# Mutating a minibinder against a DUF4367 protein

The target is a DUF4367 domain-containing protein from Bacillaceae.

Target sequence: MAKEIKYNHNSITISEIKEKVDFTVLTPQKISDDWTLDTKIKPWVMLHYMDSNDTKLLVAIHLRKGFPLSDDDFPYRQQVDINGNKGYFQEWEKSGEVDKSGDIITGGLLNWIQDGTSVEMNSFRLSKEQMLEIARSMK

Starting binder: QYYEIVEIKIESKDPNVRRLRNFILSMAYEHVDPDEDTVTVDVTIYRADGSILATATVTLERVEQ

Backbone model:
């Protein structure tokens, strides 16, 4: 049974975004049922997943037609695997919050290219492991 | 209406914050005034605990037709 997406007021649907762009619109398949999706297509495709009250940004997923990342990228970023694609993760400074396992939640920035689409995922509230789980569910 | 970035200045003790350029622009874009040819927006980015991760000033200039 397909999951229902709870869209923010005035968001366009994923189906509508797919009609308007010339690249593969990847979407996460492992998202909490109570998260609200706020979508935009300008200045680029943005999938902003908010908490159940539509007040806190949990993860931002920005999608663009695939192209090389800037040469200004920070050196020595952590390399990760996203469905066979090389991804780059950098952790934000620690916030002092912990996840259910007691690990400090710092959030981070994750970049990779999949199926011709450049994906940039940012969170200040999810752990690296939560971000990777979401990223590896993108299709 | 279309805007181009004239300038983005980011202040943070975290040297990796430059990678937030796209996220910062998305926040600034929500606050443009359609009656202005040039808009400057101040953006504050908070950590999960409410402390400040970064501040930024974004200058956008309308480019149309």

All structures and binding effects here are computed, not measured in a laboratory.

1. The starting binder is the first baseline. Its R19 lies against target D73, F74, Q90 and L109, forming a salt bridge with D73, while its A48 and D49 sit by target S95. Is R19W/A48V/D49Y a stronger binder? No, it is predicted to be weaker. The variant has no reliable placement on the target, so the loss of the salt bridge is only a possible cause.

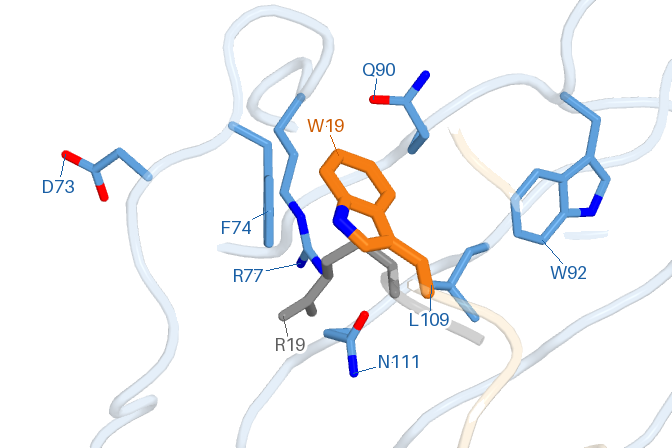
R19W near target D73, F74 and R77, with the old side chain gray, the new one orange and target residues blue. The close-ups each come from a single predicted structure, whose polar contacts are dashed; the text counts only contacts that most of the models share.

2. Binder D14 hydrogen-bonds to the backbone of target E93, R18 grazes target D72, and N22 touches target W44 and hydrogen-bonds to target R64. True or false: D14L/R18E/N22Q would boost affinity. False; predicted affinity goes down. The new contacts are uncertain, but leucine cannot form the aspartate's side-chain hydrogen bond, which may contribute.

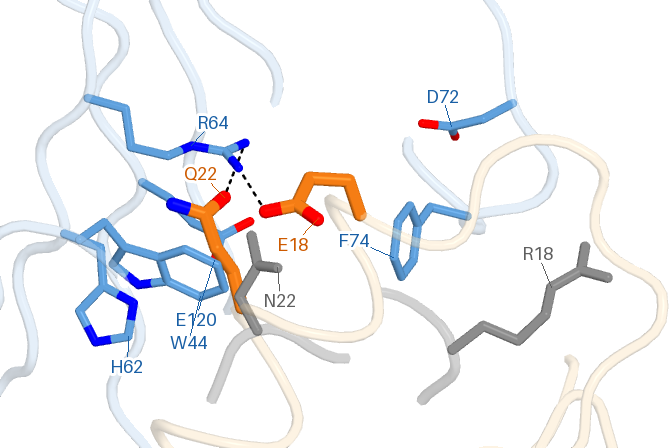
N22Q and R18E with target W44, R64 and D72.

3. Suppose you are considering N22V/E30Q, which replaces the binder's hydrogen-bond partner for target R64 and its salt-bridge partner for target K40. Does it bind better or worse than the baseline? Worse; computed binding drops. No dependable complex emerges. Valine lacks a polar group and glutamine lacks a charge, so either mutation could be responsible.

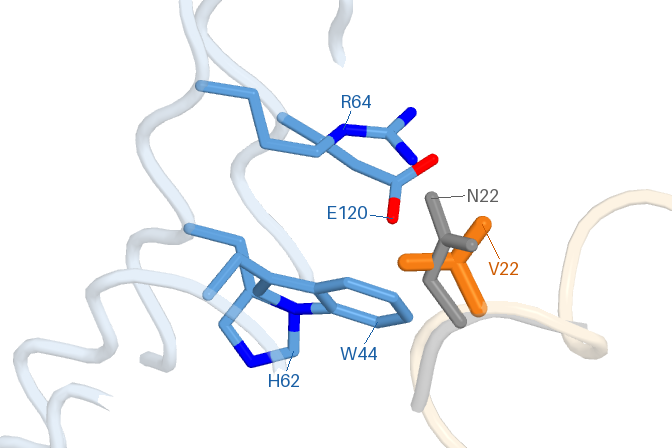
N22V among target W44, H62, R64 and E120.

4. Binder Y2 just reaches target K42, R19 pairs with target D73 but sits near the positive target R77, and R47 pairs with target E93. How does Y2D/R19G/R47K alter recognition? Predicted recognition improves, and this becomes the baseline. D2 forms a salt bridge with target K42, G19 makes only glancing contact, and K47 keeps the E93 bridge while adding a hydrogen bond to the backbone of target K94. New polar contacts and reduced repulsion may both help.

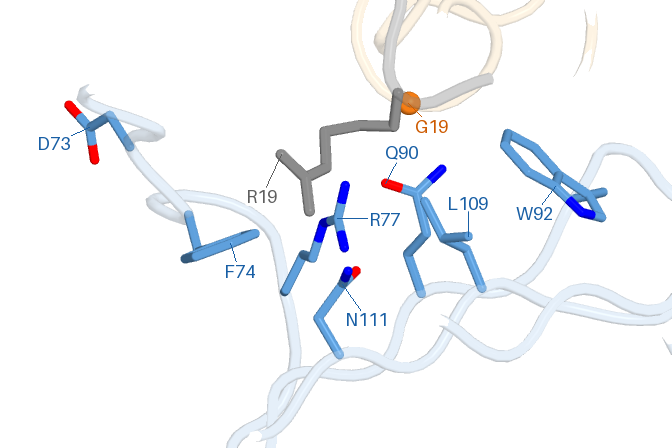
R19G beside target D73, F74, R77 and L109.

5. On the binder's helix, L20 rests on target W92, while loop residue A48 touches target I105. Is L20Y/A48S a weaker or stronger partner? Far weaker, the prediction suggests, with no well-defined binding position. Tyrosine may be too bulky beside the tryptophan, and serine may suit the nonpolar isoleucine less than alanine does.

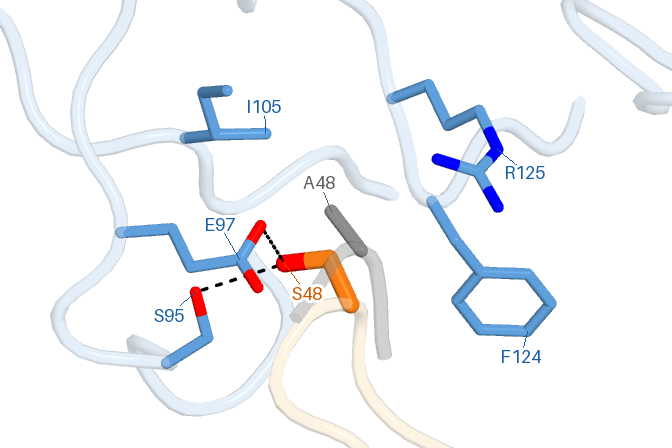
A48S near target I105, F124 and R125.

6. Binder V17 has no consistent target contact, and L25 leans on target W44. Is V17A/L25I a stronger binder? Yes, it is modelled as stronger, and both mutations carry forward. A17 brushes target W92 and I25 stays on W44. Elsewhere, binder N16 gains a backbone hydrogen bond to target Q90 and binder D49 meets target G96, so the helix and loops may be seated better.

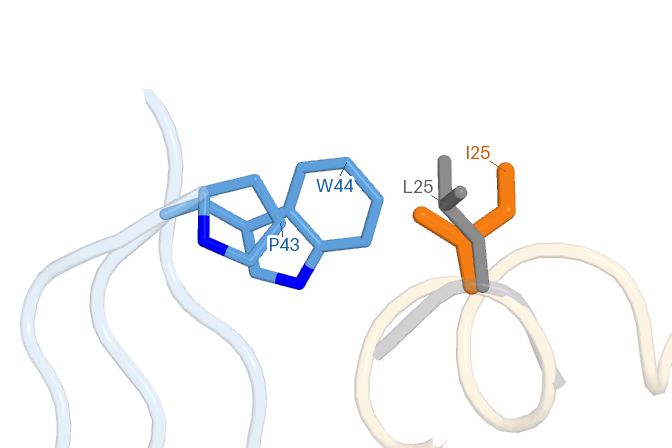
L25I beside target P43 and W44.

7. Binder Y29 lies on target P43, while K47 bonds with target E93 and the K94 backbone. True or false: Y29F/K47M would raise affinity. False; computed affinity falls. F29 keeps the proline contact, but M47 trades both polar interactions for contact with target W92, and binder D49 loses its hydrogen bond to target G96. Removing the lysine's charged tip is the likelier cause.

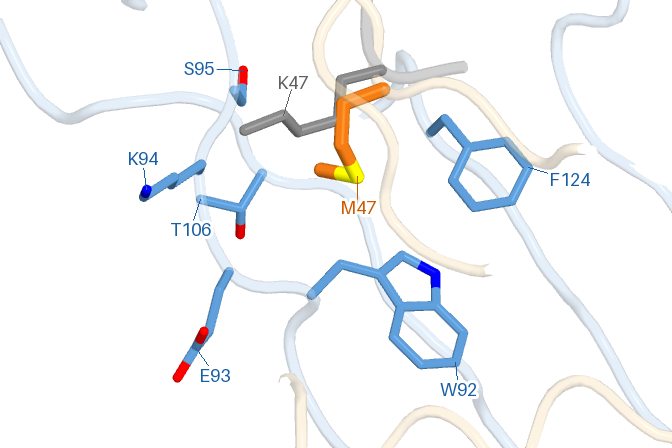
K47M with target W92, E93, K94 and S95.

8. Binder I5 and L60 are strand residues without lasting target contacts. If you ordered I5V/L60F, should you expect better or worse binding? Better; predicted binding improves, giving a new baseline. Neither replacement engages the target, although binder Y29 now also touches target K42. An adjustment within the binder's fold is possible, but the contacts do not establish a cause.

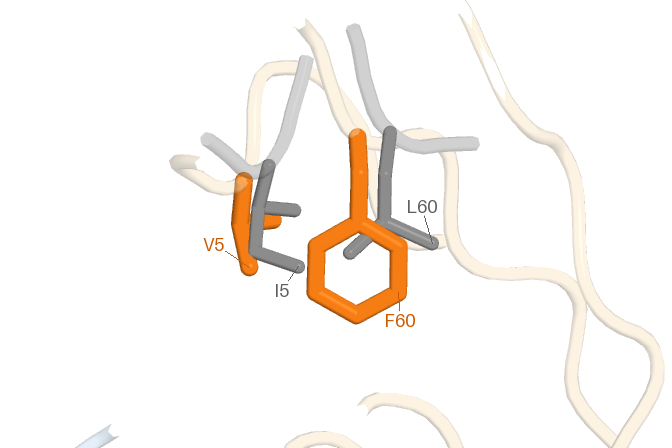
I5V and L60F, with no target residue close enough to draw.

9. Binder G19 barely reaches the patch around target R77, Q90 and L109, and Y29 covers target K42 and P43. How does G19M/Y29W change recognition? Modelled recognition worsens. M19 reaches target F74 and W29 retains both neighbours, yet backbone hydrogen bonds disappear between binder N16 and target Q90, and between binder D49 and target S95. The added bulk may shift the binder enough to disturb its loops.

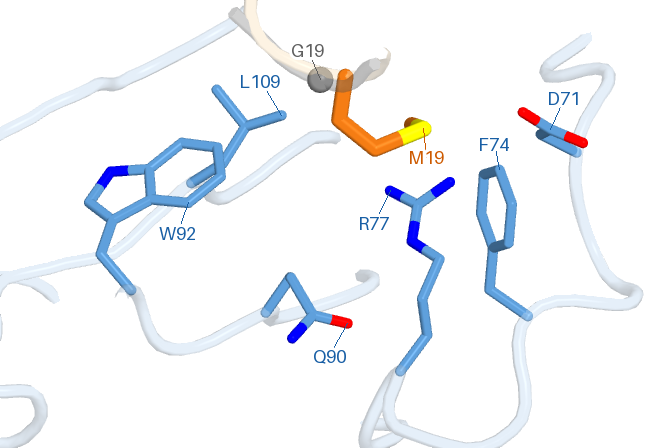
G19M near target F74, R77 and Q90.

10. Binder F23 nestles against target L57, A60 and F124, whereas Y46 only skims target F124. Is F23E/Y46Q a weaker or stronger partner? Much weaker, according to the prediction, and it cannot be positioned with confidence. Putting a charged glutamate against that hydrophobic patch is probably costly, though its effect is not separated from that of Y46Q.

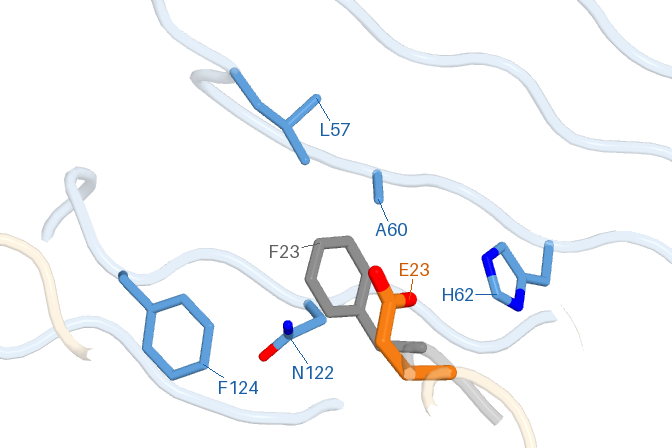
F23E with target L57, A60 and F124.

11. Binder N22 hydrogen-bonds to target R64 and E120, and D49 to target S95 and G96. Is N22M/D49K a stronger binder? No, it is predicted to be far weaker. M22 touches target W44, R64 and E120 without hydrogen bonds, K49 instead meets target E97, and binder K47 and A48 lose their holds on target K94 and I105. Simple contact apparently cannot replace these polar networks.

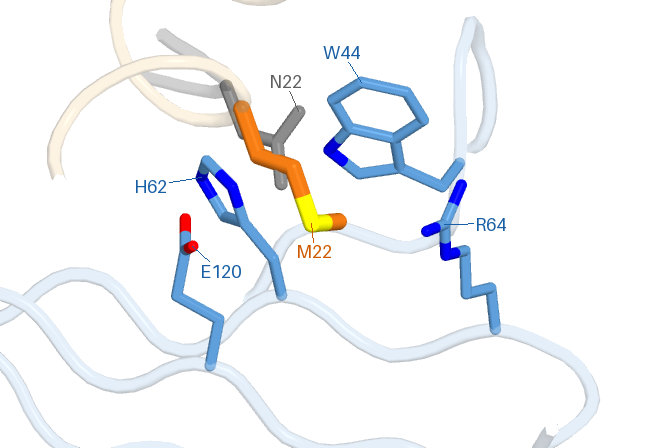
N22M beside target W44, R64 and E120.

12. Binder G19 makes little contact near target R77, while Y29 rests on target K42 and P43. True or false: G19R/Y29L would increase affinity. False; expected affinity declines. R19 hydrogen-bonds to the backbone of target D73 and presses against target F74, R77 and L109, while L29 keeps only P43. Binder N16 again loses its backbone bond to target Q90. Crowding, repulsion between the arginines and the missing ring could all contribute.

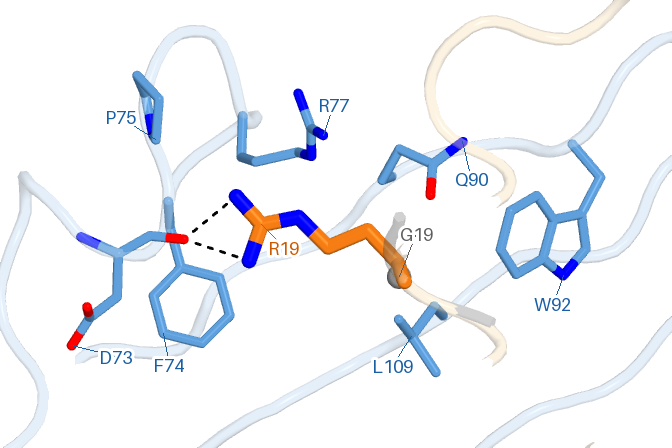
G19R among target D73, F74, R77 and L109.

13. Binder L20 now contacts both W92 and F124 of the target, and Y29 adjoins target K42 and P43. Would an order for L20K/Y29R bring a better or worse binder? Far worse; predicted binding drops sharply, and the bound arrangement is uncertain. Lysine would probably bury a charge in an aromatic patch, while arginine may repel target K42.

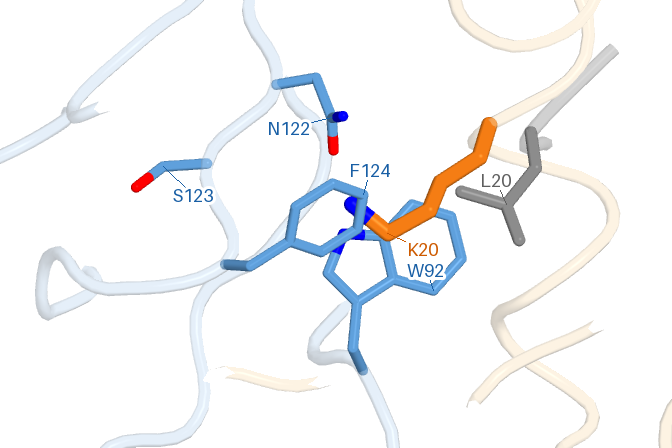
L20K, laid onto the earlier design's pose, near target W92 and F124.

14. Binder Y29 touches target K42 and P43, and strand residue I45 touches target F124. How does Y29F/I45V affect recognition? Predicted recognition is about unchanged, so the baseline stays. Both replacements keep their partners, although binder N22 loses its hydrogen bond to target R64. The tyrosine hydroxyl seems dispensable, which supports K47M as the main problem in trial 7.

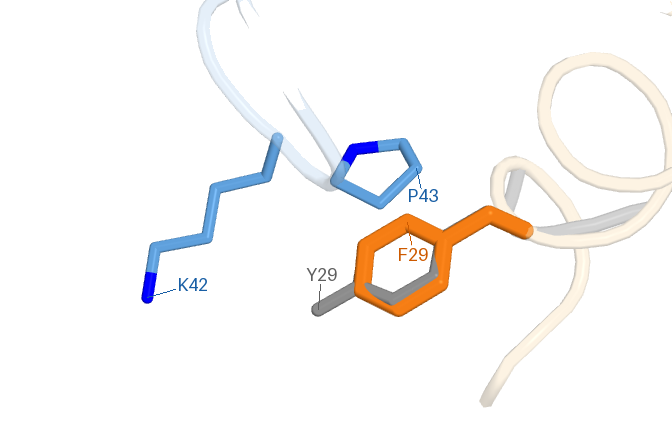
Y29F beside target K42 and P43.

15. Neither M27 on the binder's helix nor V39 on its second strand touches the target consistently. Is M27Q/V39Q a weaker or stronger partner? Stronger, it appears from the model, and it becomes the baseline. Q27 lightly contacts target H48, while Q39 has no regular target partner. So little new contact does not explain the gain.

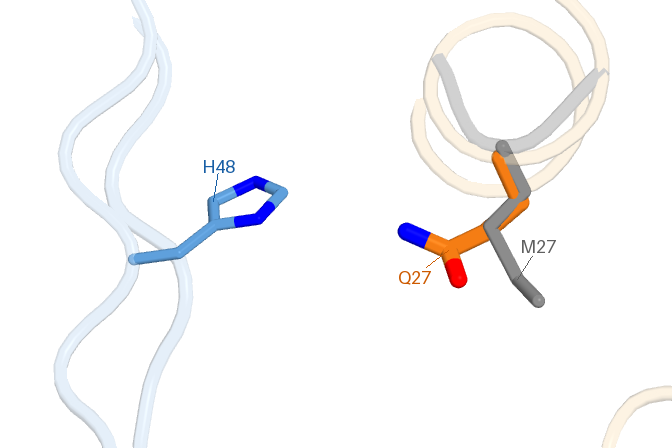
M27Q near target H48.

16. Binder F23 sits on target L57, A60 and F124, sharing the last with binder I45. Is F23L/I45S a stronger binder? No, computed binding is far weaker. L23 contacts target W92 instead, and S45 disengages. Binder R18 gains a salt bridge with target D73, but binder D14 loses its bond to the target E93 backbone. Shrinking both side chains likely uncovers the hydrophobic patch and lets the binder shift.

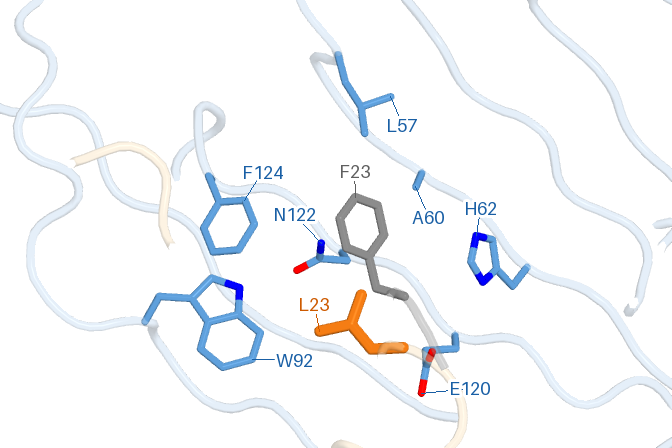
F23L with target L57, A60, W92 and F124.

17. Binder R18 has no regular partner, I25 rests on target W44, and K47 bonds with target E93 and K94. True or false: R18K/I25T/K47M would improve affinity. False; modelled affinity decreases. K18 remains unengaged and T25 stays on W44. M47 touches target K94 but forms neither of lysine's bonds, and binder D49 loses its bond to target G96. The resemblance to trial 7 implicates K47M, though threonine may also suit tryptophan less well.

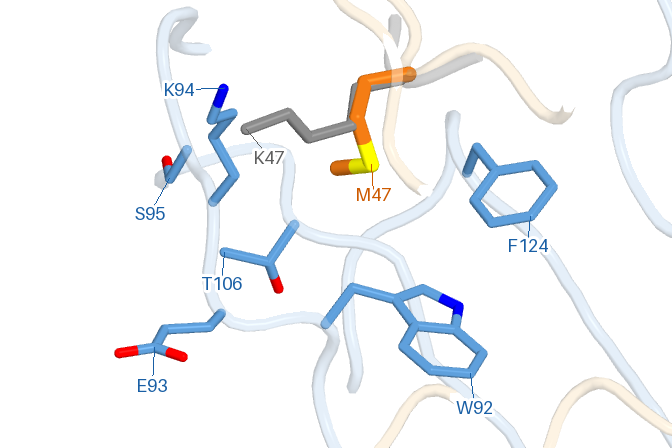
K47M beside target E93, K94 and S95.

18. Binder D14 bonds to the target E93 backbone, I25 touches target W44, and Y29 spans target K42 and P43. Before ordering D14Y/I25Y/Y29L, would you expect better or worse binding? Much worse; predicted binding falls steeply. Y14 moves onto target W92, Y25 covers target P43 and W44, and L29 scarcely reaches P43. Binder N16 leaves target Q90 and binder L20 leaves target W92, suggesting that the new rings displace established contacts.

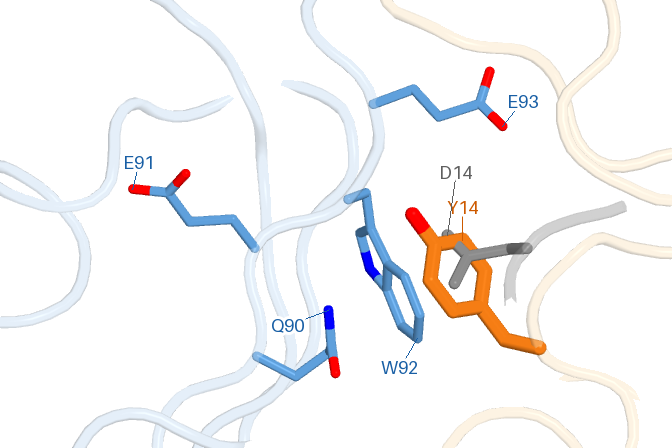
D14Y near target Q90, W92 and E93.

The best design comes from trial 15 and carries Y2D/I5V/V17A/R19G/L25I/M27Q/V39Q/R47K/L60F. It is predicted to bind far better than the starting binder, with a confidently modelled interface.

Final binder: QDYEVVEIKIESKDPNARGLRNFIISQAYEHVDPDEDTQTVDVTIYKADGSILATATVTFERVEQ

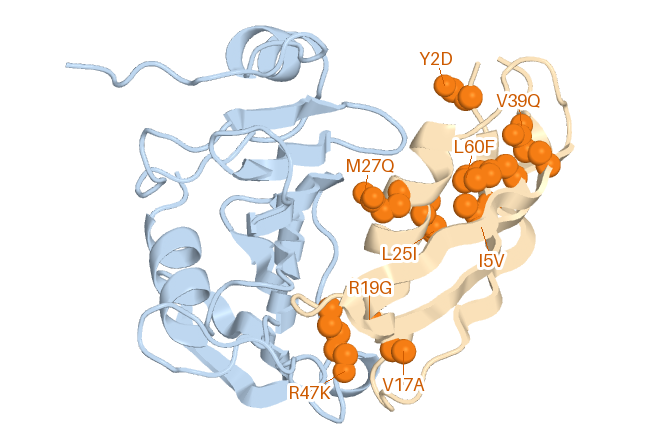
The final complex, with the target pale blue, the binder pale orange and side chains that differ from the start as orange spheres.

What does this target want from a binder? Every trial combines mutations, so preferences at single positions are inferences. The predictions favor a hydrophobic centre, with the binder's aromatic F23 on target L57, A60 and F124, its L20 and L53 on target W92 and F124, and isoleucine or valine at position 45. Along the binder's helix, they favor isoleucine at 25 against target W44 and tyrosine or phenylalanine at 29 against target K42 and P43.

Around that centre, the favored design uses matched polar groups. Binder D2, E30 and K47 form salt bridges with target K42, K40 and E93, respectively. Binder N22 hydrogen-bonds to target R64 and E120, while binder D14, N16 and D49 hold the target segment from Q90 to G96.

The predictions favor glycine over the large side chains tried at binder position 19. They also argue against charges at 20 or 23, shrinking 23 and 45 together, and replacing the polar groups at 14, 22 or 47 with hydrophobic ones, even where the replacement finds a new contact.